Interviewer: What chemical problem does this site on the DUF427 domain-containing protein from Ferrovibrio pose?

Designer: Much of it is loop, with aromatic rings and prolines set among charged side chains. A binder has to cover nonpolar surface without stranding polar groups away from water or a partner. Every structure and outcome here is a prediction from modelled complexes, not a measurement.

Interviewer: The target sequence is: MANTQQAAAKAKLEGKSRGKKQLEPDAKHPITVDEFPGRVRVAFNGHLIANTANAVRLQEADYPPVYYIPRHDCDWRLFTPSDHTSHCPYKGEASYFHLDVDGKRAKDAVWSYEEPNTAVSRIGGFVAFYPDRVDRIEAD

The starting minibinder, 63 residues long, is: MRRVIPVFDEDDEAYWLYVLDDRGRLIGPREYVFFVEDLPGASPDEMLEAAEAAADERLESMR

Co-folded model of the target and the binder:
Amino acid sequence: MANTQQAAAKAKLEGKSRGKKQLEPDAKHPITVDEFPGRVRVAFNGHLIANTANAVRLQEADYPPVYYIPRHDCDWRLFTPSDHTSHCPYKGEASYFHLDVDGKRAKDAVWSYEEPNTAVSRIGGFVAFYPDRVDRIEAD
Amino acid sequence: MRRVIPVFDEDDEAYWLYVLDDRGRLIGPREYVFFVEDLPGASPDEMLEAAEAAADERLESMR
Repeated sequence: MANTQQAAAKAKLEGKSRGKKQLEPDAKHPITVDEFPGRVRVAFNGHLIANTANAVRLQEADYPPVYYIPRHDCDWRLFTPSDHTSHCPYKGEASYFHLDVDGKRAKDAVWSYEEPNTAVSRIGGFVAFYPDRVDRIEAD
Repeated sequence: MRRVIPVFDEDDEAYWLYVLDDRGRLIGPREYVFFVEDLPGASPDEMLEAAEAAADERLESMR
């Protein structure tokens, strides 16, 4: 167990020192990003924290769709940067944000790909929300 | 309650973490853990154990 965790930690470090691996979507792992023609609203702790007619909808393989919302349609005063990051070989490096509304915090509730891989460039700088860290995400 | 599980992707030859809600639905971005080629000499069981440990660590970080 300790040797296995040490091996995994070492491999992760070596991957970072060699640069981040990038994969391209294909027929076995399709990704599409399309403009969503409706409106997307996100509510948290009694506030409408995002409201847009300019969302894009990302569909990846058989996974549930994800709505990405332009930052200018969010109440950005309620967002605080997080130290957490993650990596997706198809989409790139994700950064995260907390939401703070009237003294209530949703930790790491929001993610964004600031410089996404070319295949998903349309989501660059848009934000997406964890549905379990907000009260409601409505798309109609 | 969230769950975080490791998933092996045959096409990527890599392990990912899936963040799921209590109904088993994927609710966030999949998070890279490692490629098989990054663990020279590890057996499949050793790779799974490493991925499970990463999933447990990630879940704890969300608390």

Each round mutates the best binder so far, the template. What comes of S to Y at position 61, in the helix?

Designer: The starting design has no reliable placement on the target, so the serine has no assignable partner. The mutant ranks lower. It is also unplaced, leaving no contacts to explain why.

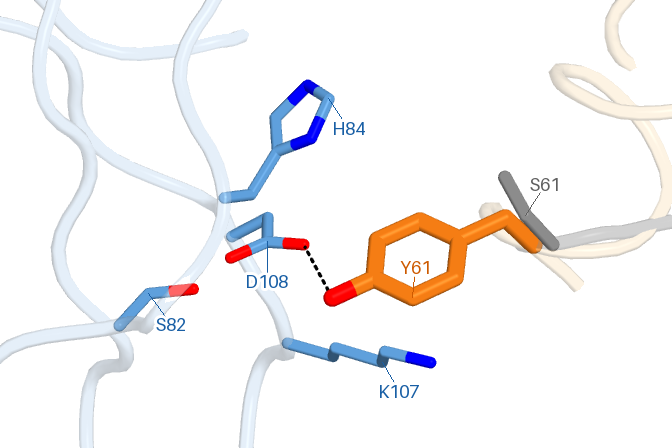
S to Y at binder position 61, with the old side chain gray, the new one orange, and target S82, H84, K107 and D108 blue. These views use one predicted model apiece and draw its polar contacts as dashes; the text goes by what most predictions agree on, which may be fewer bonds.

Interviewer: And I to T at loop position 27, with V to I at position 33, in the third strand?

Designer: Neither original residue has a known partner. The calculation disfavors the pair, and the binding geometry stays uncertain, so the starting design remains the template.

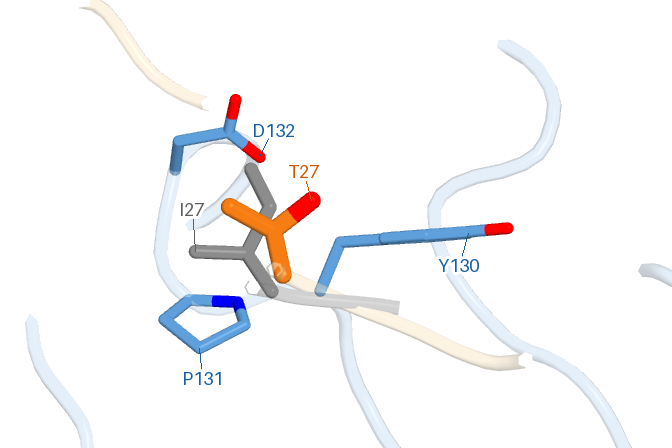
I to T at position 27, with target Y130, P131 and D132.

Interviewer: What about F to D at position 35, in that same strand?

Designer: The phenylalanine's contacts are likewise undefined. This mutant ranks higher and becomes the template. It has a credible placement, with the aspartate forming a salt bridge to target K21. That charge pairing may help orient this version of the binder.

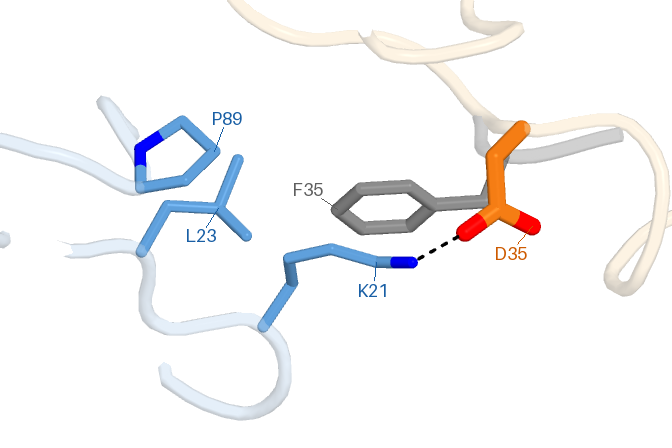
F to D at position 35, with target K21, L23 and P89.

Interviewer: Take F to L at strand position 34, with E to M at helix position 49.

Designer: Neither residue touches the target consistently. The ranking is about level, and the mutations are not kept. The leucine meets target L13 and the methionine target Q6, while binder V19 gains target Y130 and binder R58 pairs with target D108. Extra contacts need not mean better predicted binding.

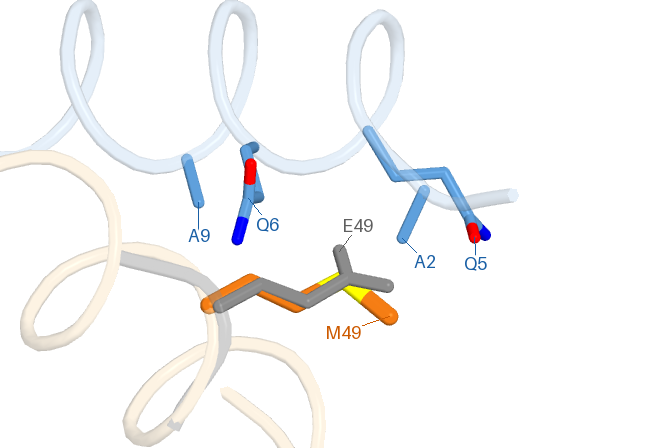
E to M at position 49, the old binder laid onto the new pose, with target A2, Q5, Q6 and A9.

Interviewer: How does L to M at loop position 26 fare?

Designer: The leucine rests against target Y63. Methionine ranks lower, and the binder's placement becomes uncertain. A branched, less flexible side chain may suit that ring better.

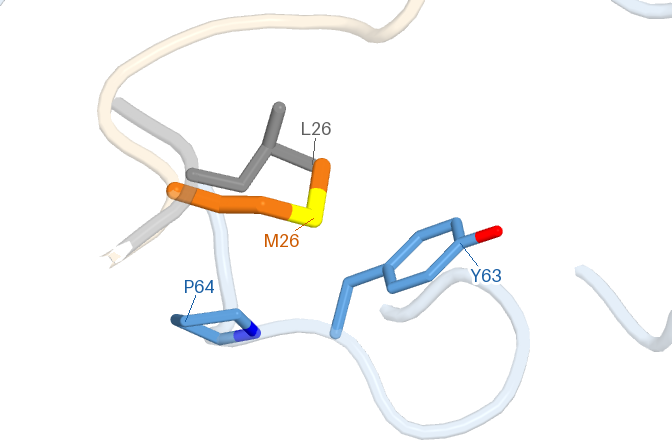
L to M at position 26, with target Y63 and P64.

Interviewer: And A to E at position 53, in the helix?

Designer: The alanine has no lasting contact. The ranking hardly moves, so the template stands. Glutamate hydrogen-bonds to target Q6, perhaps gaining little over the bonds both would make with water.

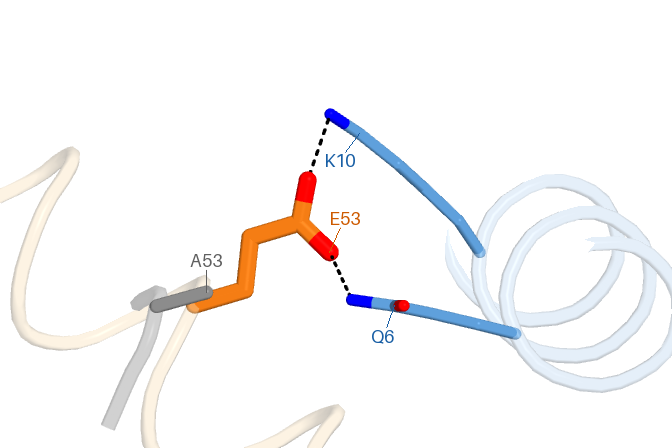
A to E at position 53, with target Q6 and K10.

Interviewer: What of Y to I at position 32, with S to A at position 61?

Designer: The tyrosine, in the third strand, lies against target K21, H87 and P89, and shares a backbone-to-backbone hydrogen bond with H87. The serine has a backbone hydrogen bond to target K107. The pair ranks far lower, with no dependable placement. Losing the ring or adding a branch close to the backbone could be responsible, but the two mutations are not separated.

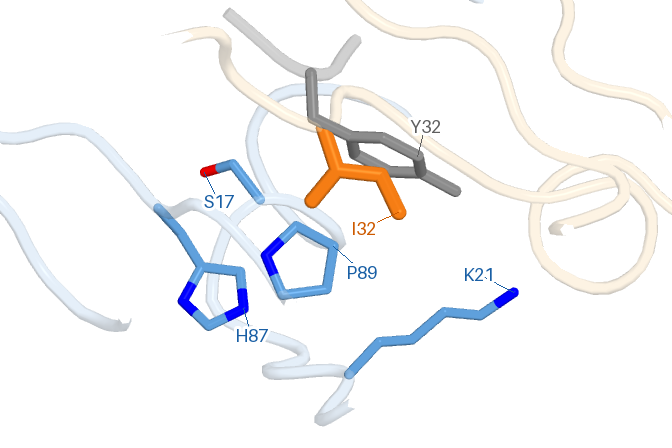
Y to I at position 32, with target S17, K21, H87 and P89.

Interviewer: In the helix, what about E to D at position 57 and R to F at position 58?

Designer: The glutamate has no regular partner, while the arginine lies against target H84 and hydrogen-bonds to it. The calculation strongly disfavors the pair, and no trustworthy arrangement remains. The arginine's contacts make its loss the likelier cause.

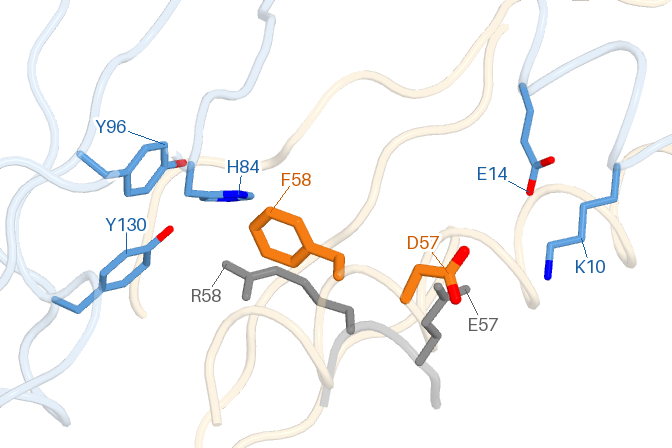
R to F at position 58 and E to D at position 57, with target K10, E14, H84, Y96 and Y130.

Interviewer: And R to Y at position 58 alone?

Designer: This replaces the same partner of target H84, and it ranks far lower. The binder again has no clear placement. Tyrosine can stack and hydrogen-bond, so arginine's charge or flexible reach probably matters.

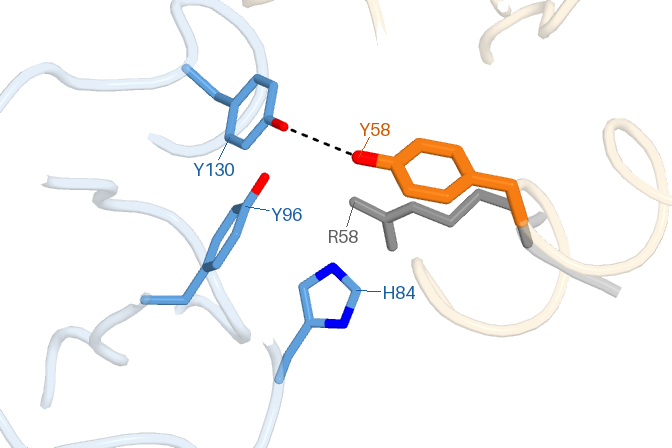
R to Y at position 58, with target H84, Y96 and Y130.

Interviewer: What about E to R at position 57, with R to N at position 58?

Designer: Of the original pair, only the arginine engages the target, at H84. The mutant is heavily disfavored and cannot be placed reliably. Apparently a short amide with a positive charge next door is no substitute.

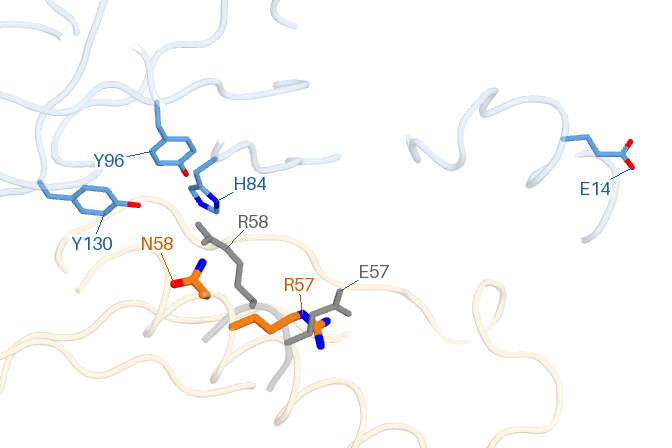
R to N at position 58 and E to R at position 57, with target E14, H84, Y96 and Y130.

Interviewer: How about D to L at position 12, in a loop?

Designer: The aspartate hydrogen-bonds to target Y90. The modelled interface improves greatly, and the mutation joins the template. Leucine settles against target L23, plausibly burying nonpolar surface where a charge was costly to shield from water. Binder R30 and Y32 also gain hydrogen bonds to target H29 and K21 respectively, and binder E57 meets target K10.

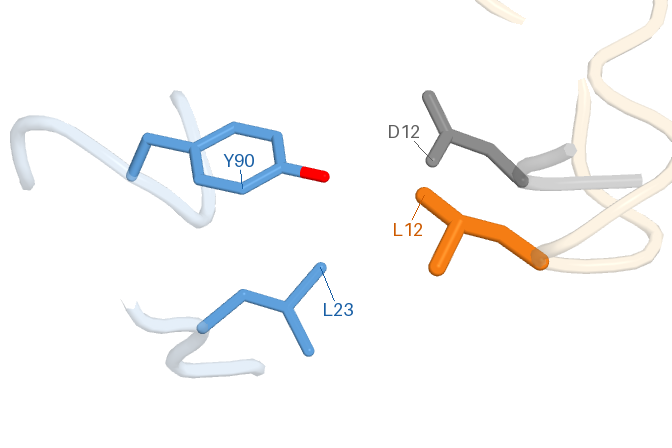
D to L at position 12, with target L23 and Y90.

Interviewer: On this template, what does L to M at position 26 do?

Designer: The leucine still touches target Y63, and methionine again ranks lower. It reaches both target Y63 and P64, while binder E57 loses target K10. Fit seems to count for more than reach here.

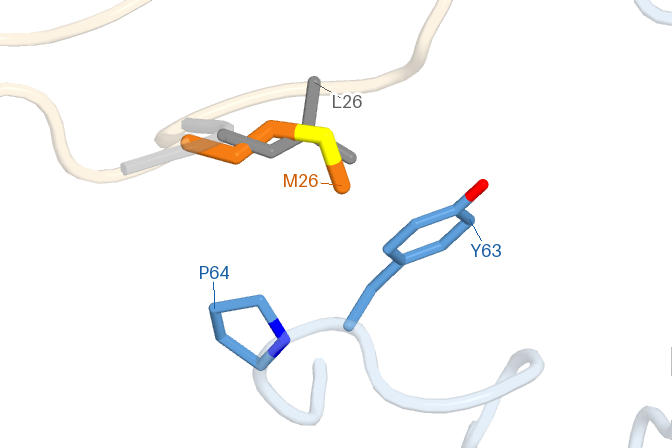
L to M at position 26, with target Y63 and P64.

Interviewer: Take D to F at position 35, with R to Q at position 63, the binder's tail.

Designer: The aspartate pairs with target K21, and the arginine only grazes target K107. The modelled interface deteriorates sharply. Phenylalanine lies against K21, and glutamine brushes target K107 and R133. Binder R58 gains a salt bridge to target D108, but binder W16 leaves target Y90, and the recently gained hydrogen bonds of binder R30 and Y32 disappear. The lost polar contacts may outweigh the gain.

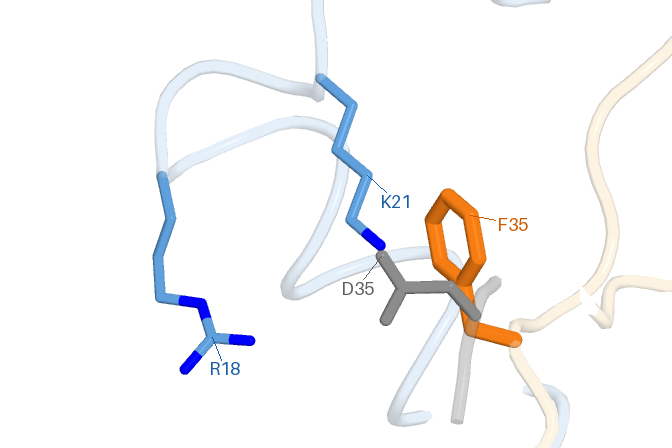
D to F at position 35, with target R18 and K21.

Interviewer: And D to F at position 35 by itself?

Designer: It replaces the same salt-bridge partner of target K21 and also ranks far lower, so the tail mutation is not needed for a large drop. The ring contacts K21, binder E37 pairs with that lysine, and binder L12 gains target Y90. However, binder Y32 loses both its hydrogen bond and its packing with K21. On this template, the two rings may compete for the lysine.

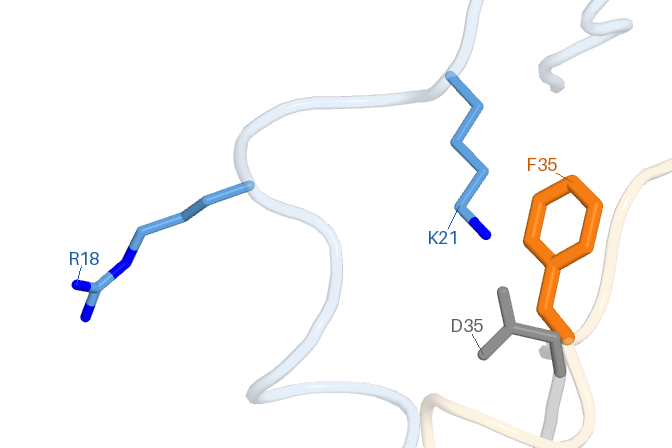
D to F at position 35, with target R18 and K21.

Interviewer: What about V to T at position 19, in the second strand, with Y to L at position 32?

Designer: The valine touches target Y130, and the tyrosine engages target K21, H87 and P89. The calculation favors the pair, and both carry forward. Threonine keeps Y130. Leucine gives up K21 but retains P89 and H87, including the backbone hydrogen bond. Binder R58 gains the salt bridge to target D108, while binder R2, W16 and E57 lose packing against target D132, Y90 and K10 respectively. Position 32 evidently needs no ring here, though neither mutation can take sole credit.

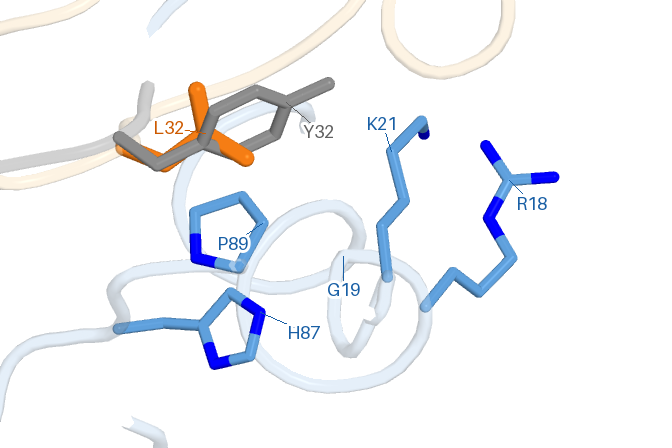
Y to L at position 32, with target R18, G19, K21, H87 and P89.

Interviewer: And I to K at position 27, with R to M at position 30, both in a loop?

Designer: The isoleucine sits against target P131 and D132. The arginine forms a salt bridge with target E60, and both touches and hydrogen-bonds to target Y63. This design ranks far lower. Lysine pairs with D132 but leaves P131, and methionine keeps only the packing against Y63. Binder L12, P29 and A53 gain target K21, Y96 and Q5 respectively, while binder L32 loses target P89. Arginine's lost polar bonds are a plausible cost, but the lysine may contribute.

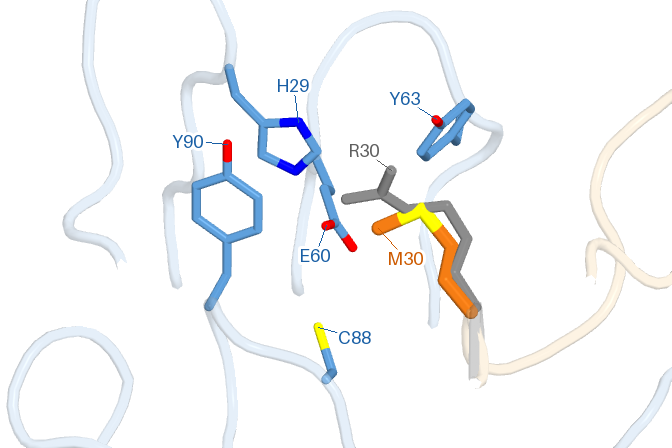
R to M at position 30, with target H29, E60, Y63, C88 and Y90.

Interviewer: How does R to Y at position 58 fare on the present template?

Designer: The arginine now engages both target H84 and D108. Tyrosine is again strongly disfavored, leaving the binder's placement unresolved. A neutral ring cannot supply that salt bridge, which fits a need for arginine's charge and shape.

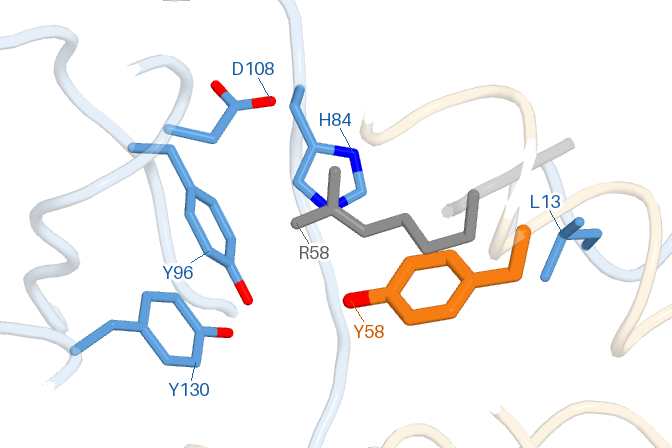
R to Y at position 58, with target L13, H84, Y96, D108 and Y130.

Interviewer: And R to Y at position 30?

Designer: That arginine links target E60 and Y63. The modelled interface deteriorates greatly. Tyrosine touches Y63 but makes neither polar bond. Binder W16 gains target H29 and Y90, and binder L26 gains target P64, yet binder T19 loses target Y130, and binder E31 loses its hydrogen bonds to target H84 and Y96. As with methionine, packing alone seems insufficient.

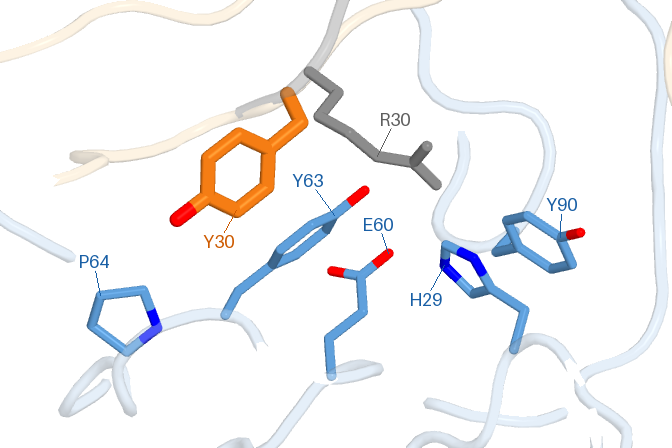
R to Y at position 30, with target H29, E60, Y63, P64 and Y90.

Interviewer: What about W to F at position 16, in the second strand, with D to F at position 35?

Designer: The tryptophan rests against target C88 and P89, and the aspartate pairs with target K21. The combination ranks higher and becomes the template. Binder F16 keeps P89, and binder F35 covers target S17 and K21. Binder R30 loses its bridge to target E60, and binder L32 loses target P89. With the tyrosine at position 32 gone, F35 may have easier access to the lysine. But the smaller ring at 16 arrives at the same time, so the reversal has no isolated cause.

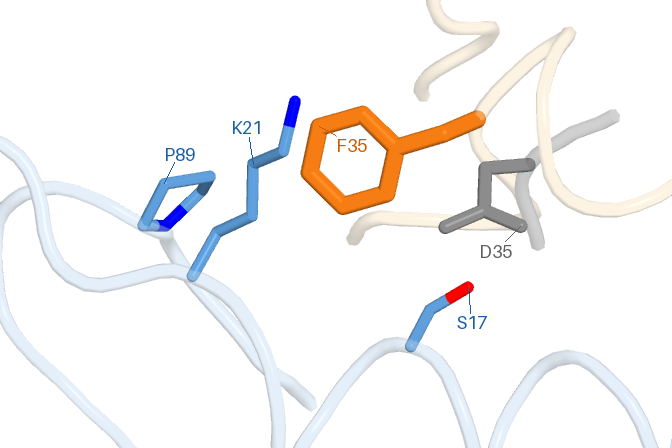
D to F at position 35, with target S17, K21 and P89.

Interviewer: Which design is best overall?

Designer: That last one, which ranks far higher than the start and has a confidently predicted interface. It carries L12, F16, T19 and L32, with position 35 back at its original phenylalanine. Its sequence is: MRRVIPVFDEDLEAYFLYTLDDRGRLIGPRELVFFVEDLPGASPDEMLEAAEAAADERLESMR

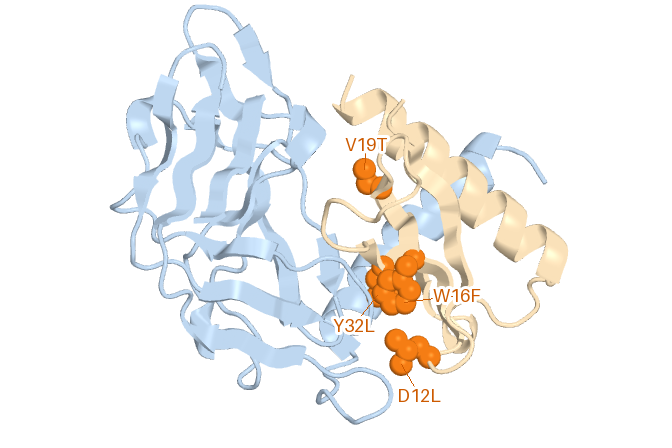
The whole final complex, with the target pale blue, the binder pale orange, and side chains that differ from the start as orange spheres.

Interviewer: So what does this target want from a binder?

Designer: The predictions favor arginine at binder position 58, against target H84 and D108, and at position 30, hydrogen-bonded to target Y63. The bridge to target E60 appears dispensable. In the third strand, binder E31 hydrogen-bonds to target H84 and Y96, and binder L32 pairs its backbone with target H87.

Around these, they favor mostly nonpolar packing: leucine at 12 on target L23, phenylalanine at 16 on target P89, leucine at 26 on target Y63, and threonine at 19 and isoleucine at 27 on target Y130. Binder R2, D11 and E37 add salt bridges to target D132, K28 and K21 respectively, although no round tests them.

They argue against aromatic replacements for the arginines at 30 and 58, methionine at 26, and aspartate at 12. Position 35 depends on its surroundings: aspartate is favored in designs with W16, V19 and Y32, while the best design has phenylalanine alongside F16, T19 and L32. A mutation disfavored on one template can deserve another look once its neighbours change.